How does an antibody hold a surface where negative charges lie right beside exposed hydrophobic side chains? Carboxylates need water or polar partners, while their greasy neighbours are better buried. That was the problem posed by our target, a phosphopantetheine-binding protein from Alphaproteobacteria.

The target sequence was: MTELEIELRALIIEVLNLEDLTEDEIGVEDDLFSDDGIALDSIDALELGVAVQKKYGVKLEPKDEKLQKYFQNIRLLAELIEMRR

The starting antibody Fv was: VH: QVQLVESGGGVVRPGRSLRLSCAASGFTIRKQGINWVRQAPGKGLEWVAYIARESDVAYYRDSVKGRFTISRDDSKNTLYLQMNSLRTEDTAVYYCARRPKYQPSEKSYASVIDVWGLGTTVTVSS VL: DIVMTQSPLSLSVTPGEPASISCRSSQSLLDGNSNSFLDWYLQKPGHSPQLLIYLASRRFSGVPDRFSGSGSGTEYTLKISRVEAEDVGVYYCMQRAYLPLTFGQGTKLEIK

This is the structural model for those sequences.
């Protein structure tokens, strides 16, 4: 795991209020947002996108259908952030 | 028991203001995301706005952006919708509705709108 | 804005018979993880809306198993296997894949 991936895992837990999960229970390639009712809808994606922009200075497009596809798993989000900073 | 109760509706002329209240019981309103949804007479449901938990960050549909503002008073466990420059198109029953991240009944992070208030009626007419 | 189109807008059903309501979205409601961000609500006469089905097919706790949801992408269906008197009201689909959140026009269900 990279340092960015560790930071993102903690940010996701905080922003999405995943109180029953610990950081050790979340793998960076886990399909966190498609199983057992953990699904990142448009409001979740907006909240997380705002937090990412605030912490890393990375601008995410807030409109339309593209926002949610960036948040498939932690590793993909970390790769997007690295590409755009 | 978990409940939301709206108040502050009334009859006003176009261009005037109203402030709606959404009082929560059975949970702490600051710890939950809350939607405002409205329903014009004889019409369907229309999402108006959302305020994120633990913050003052709010999101509005375009037709109300700049005119409507959500705020909180944590000491009263109450959310407000300040509605300025009201138009006849704003005539509706207004609901507040909570959106928890974790749903105990589902044992999952479903993030659904699970509890709706009773509604308060706003009429904007000449 | 995503347009949600319900069909029919009204139906009248004999008690004990099935009912089916469709909902079509102007864009796919799937994310990259196969979630369909489509929920169904019932608004009984004089009441606030109540959640029936979330993520297209998952029955919310306390909802009778005669209610079921199916569909994916742009096409969704709510089925009631045996309509009861308590099922009267207006049914709405809602999408939460895009902002603003949008609802269908509603389908009024009545008993014959």
């Amino acid at each position: 795991m990279t340092e960015l991936e560790i930071e993102l895992r903690a940010l996701i837990i905080e922003v999405l209020n995943l109180e029953d999960l610990t950081e050790d229970e979340i793998g960076v390639e886990d399909d966190l947002f498609s199983d057992d009712g953990i699904a990142l809808d448009s409001i979740d994606a907006l909240e997380l996108g705002v937090a990412v922009q605030k912490k890393y200075g990375v601008k995410l497009e807030p409109k339309d259908e593209k926002l949610q596809k960036y948040f498939q798993n932690i590793r993909l989000l970390a790769e997007l952030i690295e590409m755009r900073r | 028991q978990v409940q939301l109760v709206e108040s502050g509706g009334g009859v006003v002329r176009p261009g005037r203001s109203l402030r709606l209240s959404c009082a929560a019981s059975g949970f702490t309103i600051r710890k939950q995301g809350i939607n405002w949804v409205r329903q014009a007479p004889g019409k369907g449901l229309e999402w108006v706005a959302y305020i994120a938990r633990e913050s003052d960050v709010a999101y509005y549909r375009d037709s109300v952006k700049g005119r409507f503002t959500i705020s909180r008073d944590d000491s009263k466990n109450t959310l407000y919708l300040q509605m300025n420059s009201l138009r006849t198109e704003d005539t509706a029953v207004y609901y507040c509705a909570r959106r928890p991240k974790y749903q105990p009944s589902e044992k999952s992070y479903a993030s659904v709108i699970d509890v709706w208030g009773l509604g308060t009626t706003v009429t904007v007419s000449s | 804005d995503i347009v949600m189109t319900q069909s029919p807008l009204s139906l009248s059903v004999t008690p004990g018979e099935p009912a089916s309501i469709s909902c079509r979205s102007s864009q796919s409601l799937l994310d990259g993880n196969s979630n369909s961000f489509l929920d169904w609500y019932l608004q009984k006469p004089g009441h606030s809306p109540q959640l029936l089905i979330y993520l297209a097919s998952r029955r919310f706790s306390g909802v009778p198993d005669r209610f079921s949801g199916s569909g994916s992408g742009t096409e969704y269906t709510l089925k009631i296997s045996r309509v009861e008197a308590e099922d009267v009201g207006v049914y709405y689909c809602m999408q939460r894949a895009y902002l603003p959140l949008t609802f269908g026009q509603g389908t009024k269900l009545e008993i014959k």

Antibody residues are marked HC or LC for heavy or light chain, with sequential numbering along each; unmarked residues are the target's. Every structure and binding effect here was computed, and none was measured.

At the outset, HC Arg99, HC Lys101 and LC Arg96 paired with the target's Asp41 and Asp44, while HC Tyr50, HC Tyr59, LC Leu99 and LC Leu101 covered Ile43 and Leu46. Each variant was built on the best design so far, which I'll call the template.

## Variant 1: HC Arg99Phe and HC Tyr109Asn

Relative to the template, HC Arg99Phe with HC Tyr109Asn made the predicted interaction far weaker. In CDR-H3, the arginine had bridged Asp41 and Asp44 and leaned on Ile43, while the tyrosine had covered Leu18 and Leu21. The variant could not be placed reliably on the target, and we cannot apportion blame between the mutations.

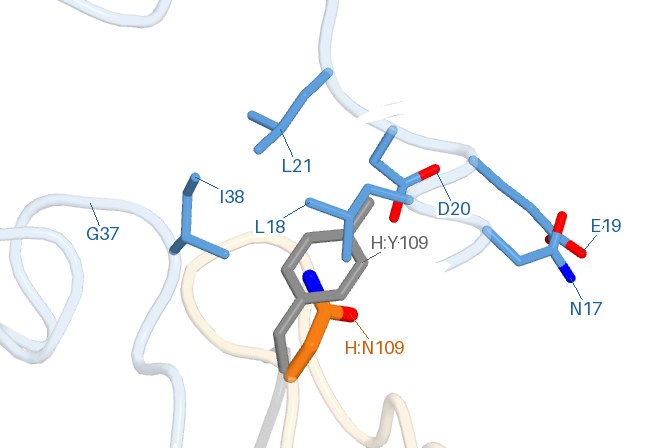
HC Tyr109Asn near Leu18, Asp20 and Leu21, with the old side chain gray, the new one orange and target residues blue. The close-ups each come from a single predicted structure, whose polar contacts are dashed; the text follows the consensus of the predictions, so the two can differ.

## Variant 2: HC Lys101Asp

Carrying HC Lys101Asp, the modelled complex appeared about as stable as the template. This CDR-H3 lysine had touched Leu16 and paired with Asp44. Aspartate instead hydrogen-bonded to Asn17, close to the like charge of Glu19. A new salt bridge from HC Arg53 to Glu47 may have helped offset the charge reversal.

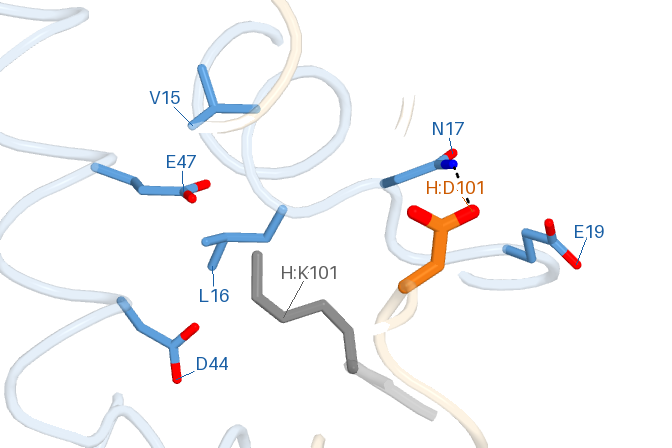
HC Lys101Asp with Leu16, Asn17, Glu19 and Asp44.

## Variant 3: LC Gly32Thr

LC Gly32Thr versus the template came out equivalent in predicted binding. The glycine, in CDR-L1, had only grazed Gln72, and threonine merely brushed Asp31 and Gln72. Next door, LC Asn33 lost its hydrogen bond to Asp31, at no evident cost.

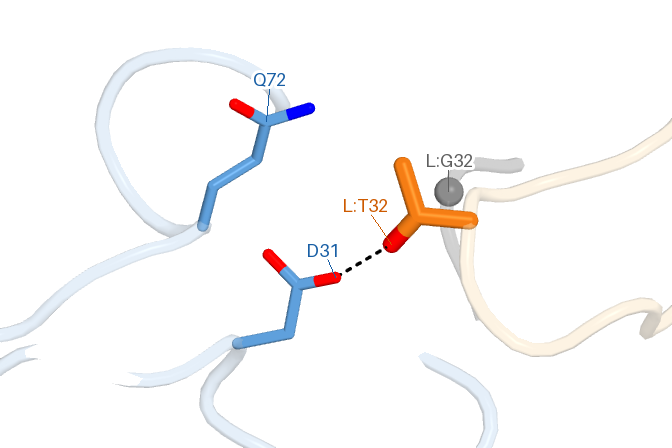
LC Gly32Thr near Asp31 and Gln72, with the old binder overlaid on the new pose.

## Variant 4: LC Asn33Lys

With LC Asn33Lys, the antibody was predicted to bind about as tightly. The asparagine had hydrogen-bonded to Asp31 and rested against Ser34, whereas lysine scarcely reached Asp35. Apparently those contacts were dispensable, and the added positive charge found no firm partner even on this acidic target.

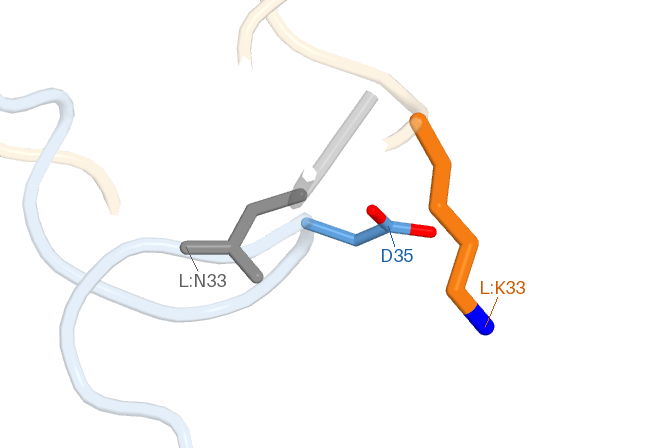
LC Asn33Lys near Asp35, with the old binder overlaid on the new pose.

## Variant 5: HC Tyr109Asp

What HC Tyr109Asp did to predicted binding was essentially nothing. The tyrosine's contacts with Leu18, Leu21 and the Asp20 backbone gave way to a main-chain hydrogen bond with Ala39. Gains elsewhere may have compensated: HC Tyr50 reached Leu46, HC Arg53 paired with Glu47, and HC Tyr102 made a backbone hydrogen bond with Asn17.

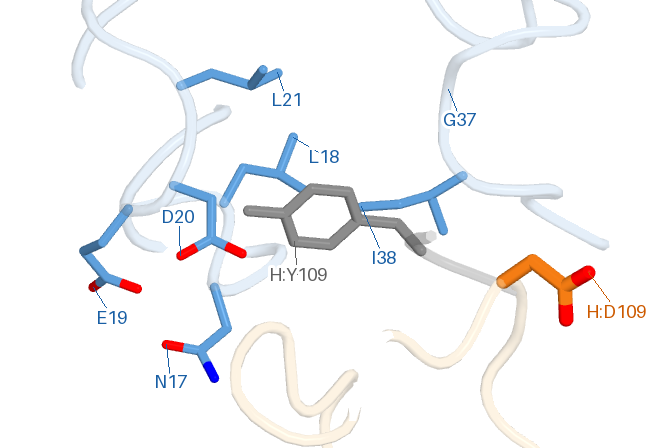
HC Tyr109Asp with Leu18, Asp20 and Leu21.

## Variant 6: LC Asn33Val and LC Leu99Ile

Together, LC Asn33Val and LC Leu99Ile made the computed interaction neither stronger nor weaker. Valine gave up the asparagine's contacts with Asp31 and Ser34. In CDR-L3, isoleucine kept the leucine's hold on Ser42 and Leu46 and added Ile43. The starting design remained our template.

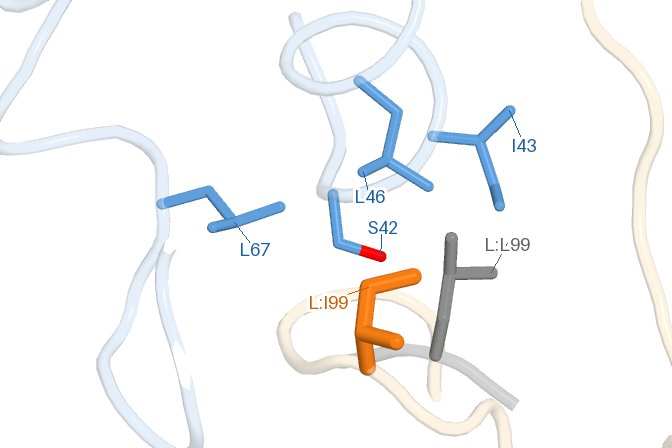
LC Leu99Ile with Ser42, Ile43 and Leu46.

## Variant 7: LC Asn35Ala and LC Pro100Glu

Carrying LC Asn35Ala and LC Pro100Glu, the modelled complex appeared more stable, and both entered the template. In CDR-L1, the asparagine had bonded to the Phe33 backbone and touched Ala39; alanine lay against Asp35 instead. Neither proline nor glutamate made a lasting contact from CDR-L3. HC Lys101 gained a hydrogen bond to the Ile38 backbone, while LC Asn33 lost its bond to Asp31. These exchanges did not clearly explain the gain, and neither mutation could be credited alone.

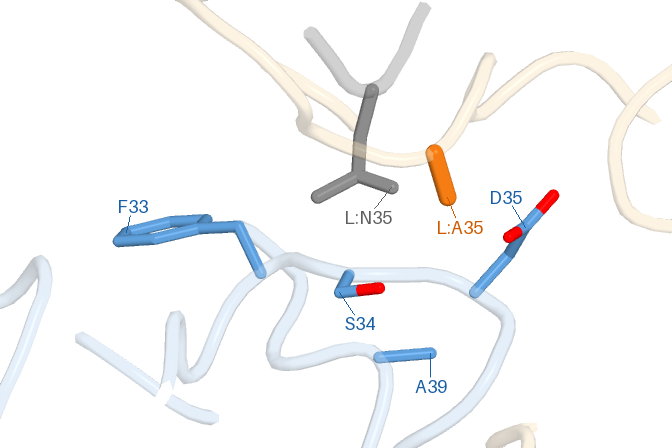
LC Asn35Ala with Phe33, Asp35 and Ala39.

## Variant 8: HC Ala52Met

Set against the new template, HC Ala52Met gave stronger predicted binding and was kept. Alanine, in CDR-H2, had reached only Glu47, but methionine spread across Leu46, Glu47 and Val50. Its long, flexible, nonpolar side chain probably covered a stretch of helix that a methyl group could not. HC Tyr59 also met Pro62, and HC Asp62 formed a salt bridge with Lys63.

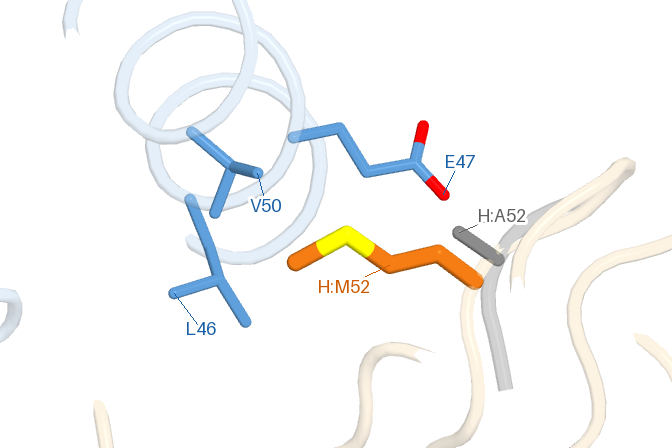
HC Ala52Met with Leu46, Glu47 and Val50.

## Variant 9: LC Tyr98Phe

With LC Tyr98Phe, the modelled antibody appeared to bind just as tightly, and the template stood. The CDR-L3 tyrosine had rested on Gln68; without its hydroxyl, the ring only skimmed Gln68 and Ser42, while LC Leu99 picked up Ile43. The hydroxyl seemed to contribute little.

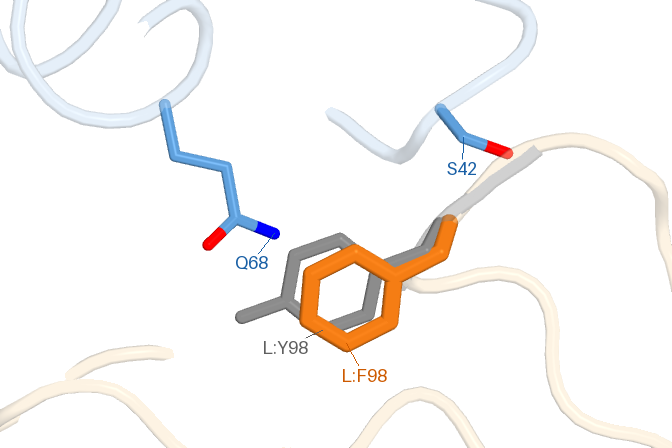
LC Tyr98Phe with Ser42 and Gln68.

## Variant 10: HC Arg53Tyr

What HC Arg53Tyr did to predicted binding was reduce it. From CDR-H2, arginine had donated hydrogen bonds to the backbone of Glu14 and Val15, near the end of a helix. Tyrosine lay against Val15 and Asn17 without making those bonds. Extra packing of HC Lys101 against Leu16 and Ile38 apparently could not make up the difference.

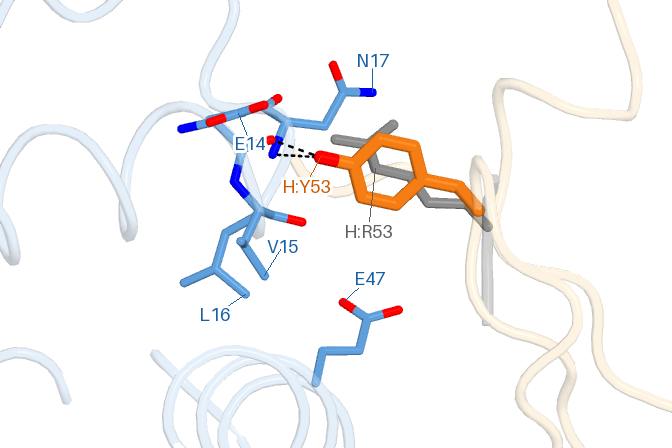
HC Arg53Tyr with Glu14, Val15 and Asn17.

## Variant 11: HC Arg53Val

Relative to the template, HC Arg53Val also made the computed interaction weaker. Valine made a backbone hydrogen bond with Glu47 but left Glu14, Val15 and Asn17 behind. Both a large ring and a small branched side chain had now fallen short, suggesting that arginine's reach and hydrogen-bond donors mattered here.

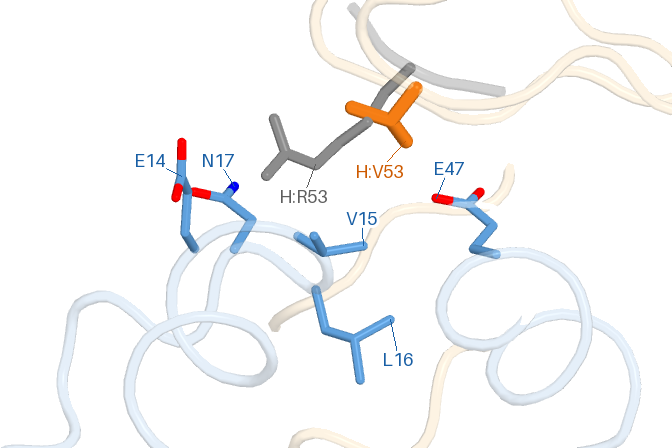
HC Arg53Val with Glu14, Val15, Asn17 and Glu47.

## Variant 12: HC Lys101Met

Carrying HC Lys101Met, the modelled complex appeared far less stable. In this template, lysine had paired with Asp44, bonded to the backbone of Ile38 and Ala39, and touched Leu18. Methionine, similar in length but uncharged, contacted only Leu16.

Recall that aspartate had been tolerated here, so lost positive charge cannot be the whole explanation. Perhaps the position needed a polar group, or the lysine had become more important in the newer template.

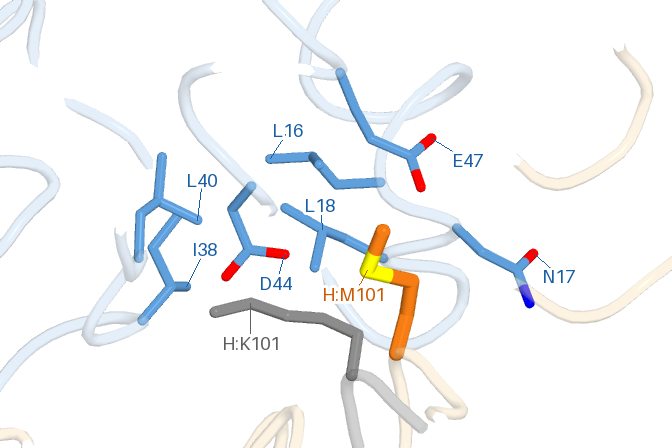
HC Lys101Met with Leu16, Leu18, Ile38 and Asp44.

## Variant 13: HC Tyr109Ile and LC Leu99Asp

HC Tyr109Ile plus LC Leu99Asp, versus the template, was predicted to bind far more weakly. The tyrosine had covered Leu18, Leu21 and Ile38 and bonded to the Glu19 backbone; the leucine had covered Ser42 and Leu46. No trustworthy arrangement of the new complex emerged. A carboxylate facing Leu46 could well be costly, but neither mutation was tested alone.

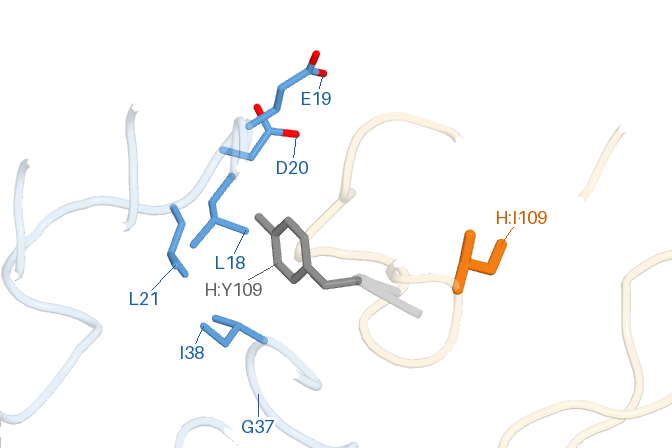
HC Tyr109Ile near Leu18, Leu21 and Ile38, with the variant overlaid on the template's pose.

## Variant 14: LC Asp31Leu

With LC Asp31Leu, the antibody was predicted to bind more tightly, and this became the template. The CDR-L1 aspartate had lacked a stable partner, whereas leucine settled against Phe33 and Gln68. It plausibly helped both by covering an aromatic ring and by removing a negative charge near an acidic target.

Hydrogen bonds also appeared from LC Gln27 to Glu65, LC Asn33 to the target's Asp31, and HC Lys101 to the Leu16 backbone, although CDR-H3 gave up some packing against Leu18 and Ile38.

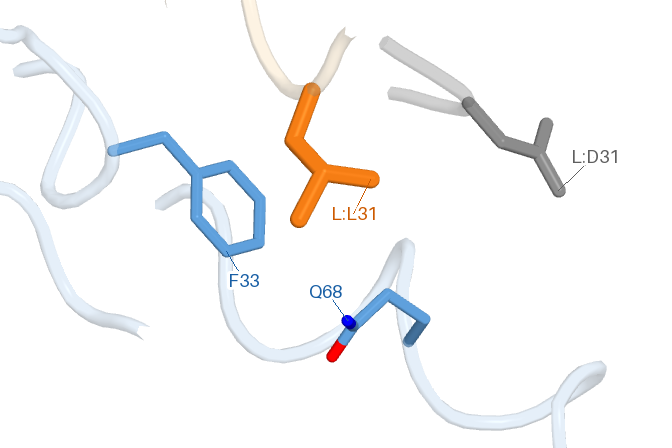
LC Asp31Leu near Phe33 and Gln68, with the old binder overlaid on the new pose.

## Variant 15: LC Leu101Ile

LC Leu101Ile did essentially nothing to computed binding and was not kept. Both isomers sat against Ile43, so this CDR-L3 position seemed indifferent to where the side chain branched. A salt bridge that LC Glu100 had by now formed with Lys63 disappeared without an evident penalty.

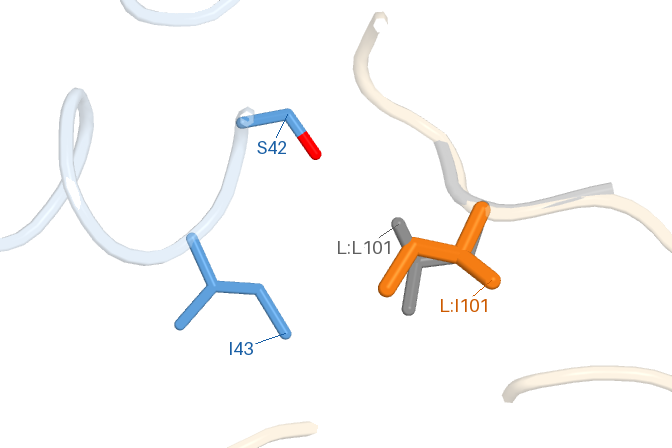
LC Leu101Ile with Ser42 and Ile43.

## Variant 16: LC Gly32Pro

Relative to the template, LC Gly32Pro made the predicted interaction far weaker. Glycine had only brushed Asp31, Phe33 and Gln72, and proline made no persistent contact. The larger losses lay elsewhere: the hydrogen bonds from LC Gln27 to Glu65 and HC Lys101 to Leu16, and a salt bridge from LC Asp1 to Lys63. Since threonine had been tolerated in an earlier template, I suspect that proline's constrained backbone distorted the loop beside LC Leu31.

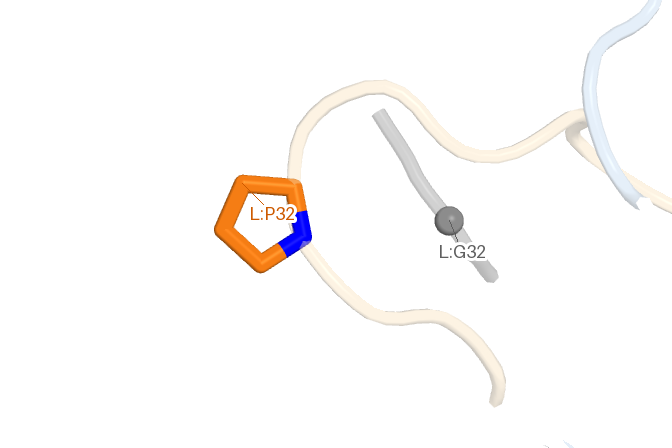
LC Gly32Pro, with the old binder overlaid on the new pose and no target residue near enough to draw.

## What this target wanted

The best design overall was variant 14, carrying HC Ala52Met, LC Asp31Leu, LC Asn35Ala and LC Pro100Glu. Its predicted binding was far better than that of the start.

Its sequence was: VH: QVQLVESGGGVVRPGRSLRLSCAASGFTIRKQGINWVRQAPGKGLEWVAYIMRESDVAYYRDSVKGRFTISRDDSKNTLYLQMNSLRTEDTAVYYCARRPKYQPSEKSYASVIDVWGLGTTVTVSS VL: DIVMTQSPLSLSVTPGEPASISCRSSQSLLLGNSASFLDWYLQKPGHSPQLLIYLASRRFSGVPDRFSGSGSGTEYTLKISRVEAEDVGVYYCMQRAYLELTFGQGTKLEIK

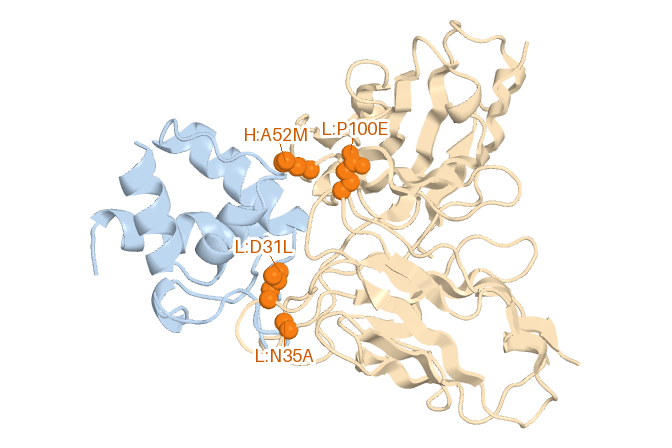
The final complex, with the target pale blue, the antibody pale orange and side chains that differ from the start as orange spheres.

The predictions favored positive side chains facing the target's central acids: HC Arg99, HC Lys101 and LC Arg96 around Asp41 and Asp44. They also favored a long hydrogen-bond donor, HC Arg53, at the backbone of Glu14 and Val15. Alongside these, they rewarded nonpolar coverage, with HC Met52 across Leu46 and Val50 and LC Leu31 against Phe33. Leucine or isoleucine served at LC positions 99 and 101, over Ile43 and Leu46, while LC Ala35 and LC Glu100 were supported only as a pair.

They disfavored nonpolar or aromatic replacements for HC Arg53, methionine in place of HC Lys101, and proline at LC position 32. Less certainly, because each came with a second mutation, they argued against removing HC Arg99 or putting an acid at LC position 99.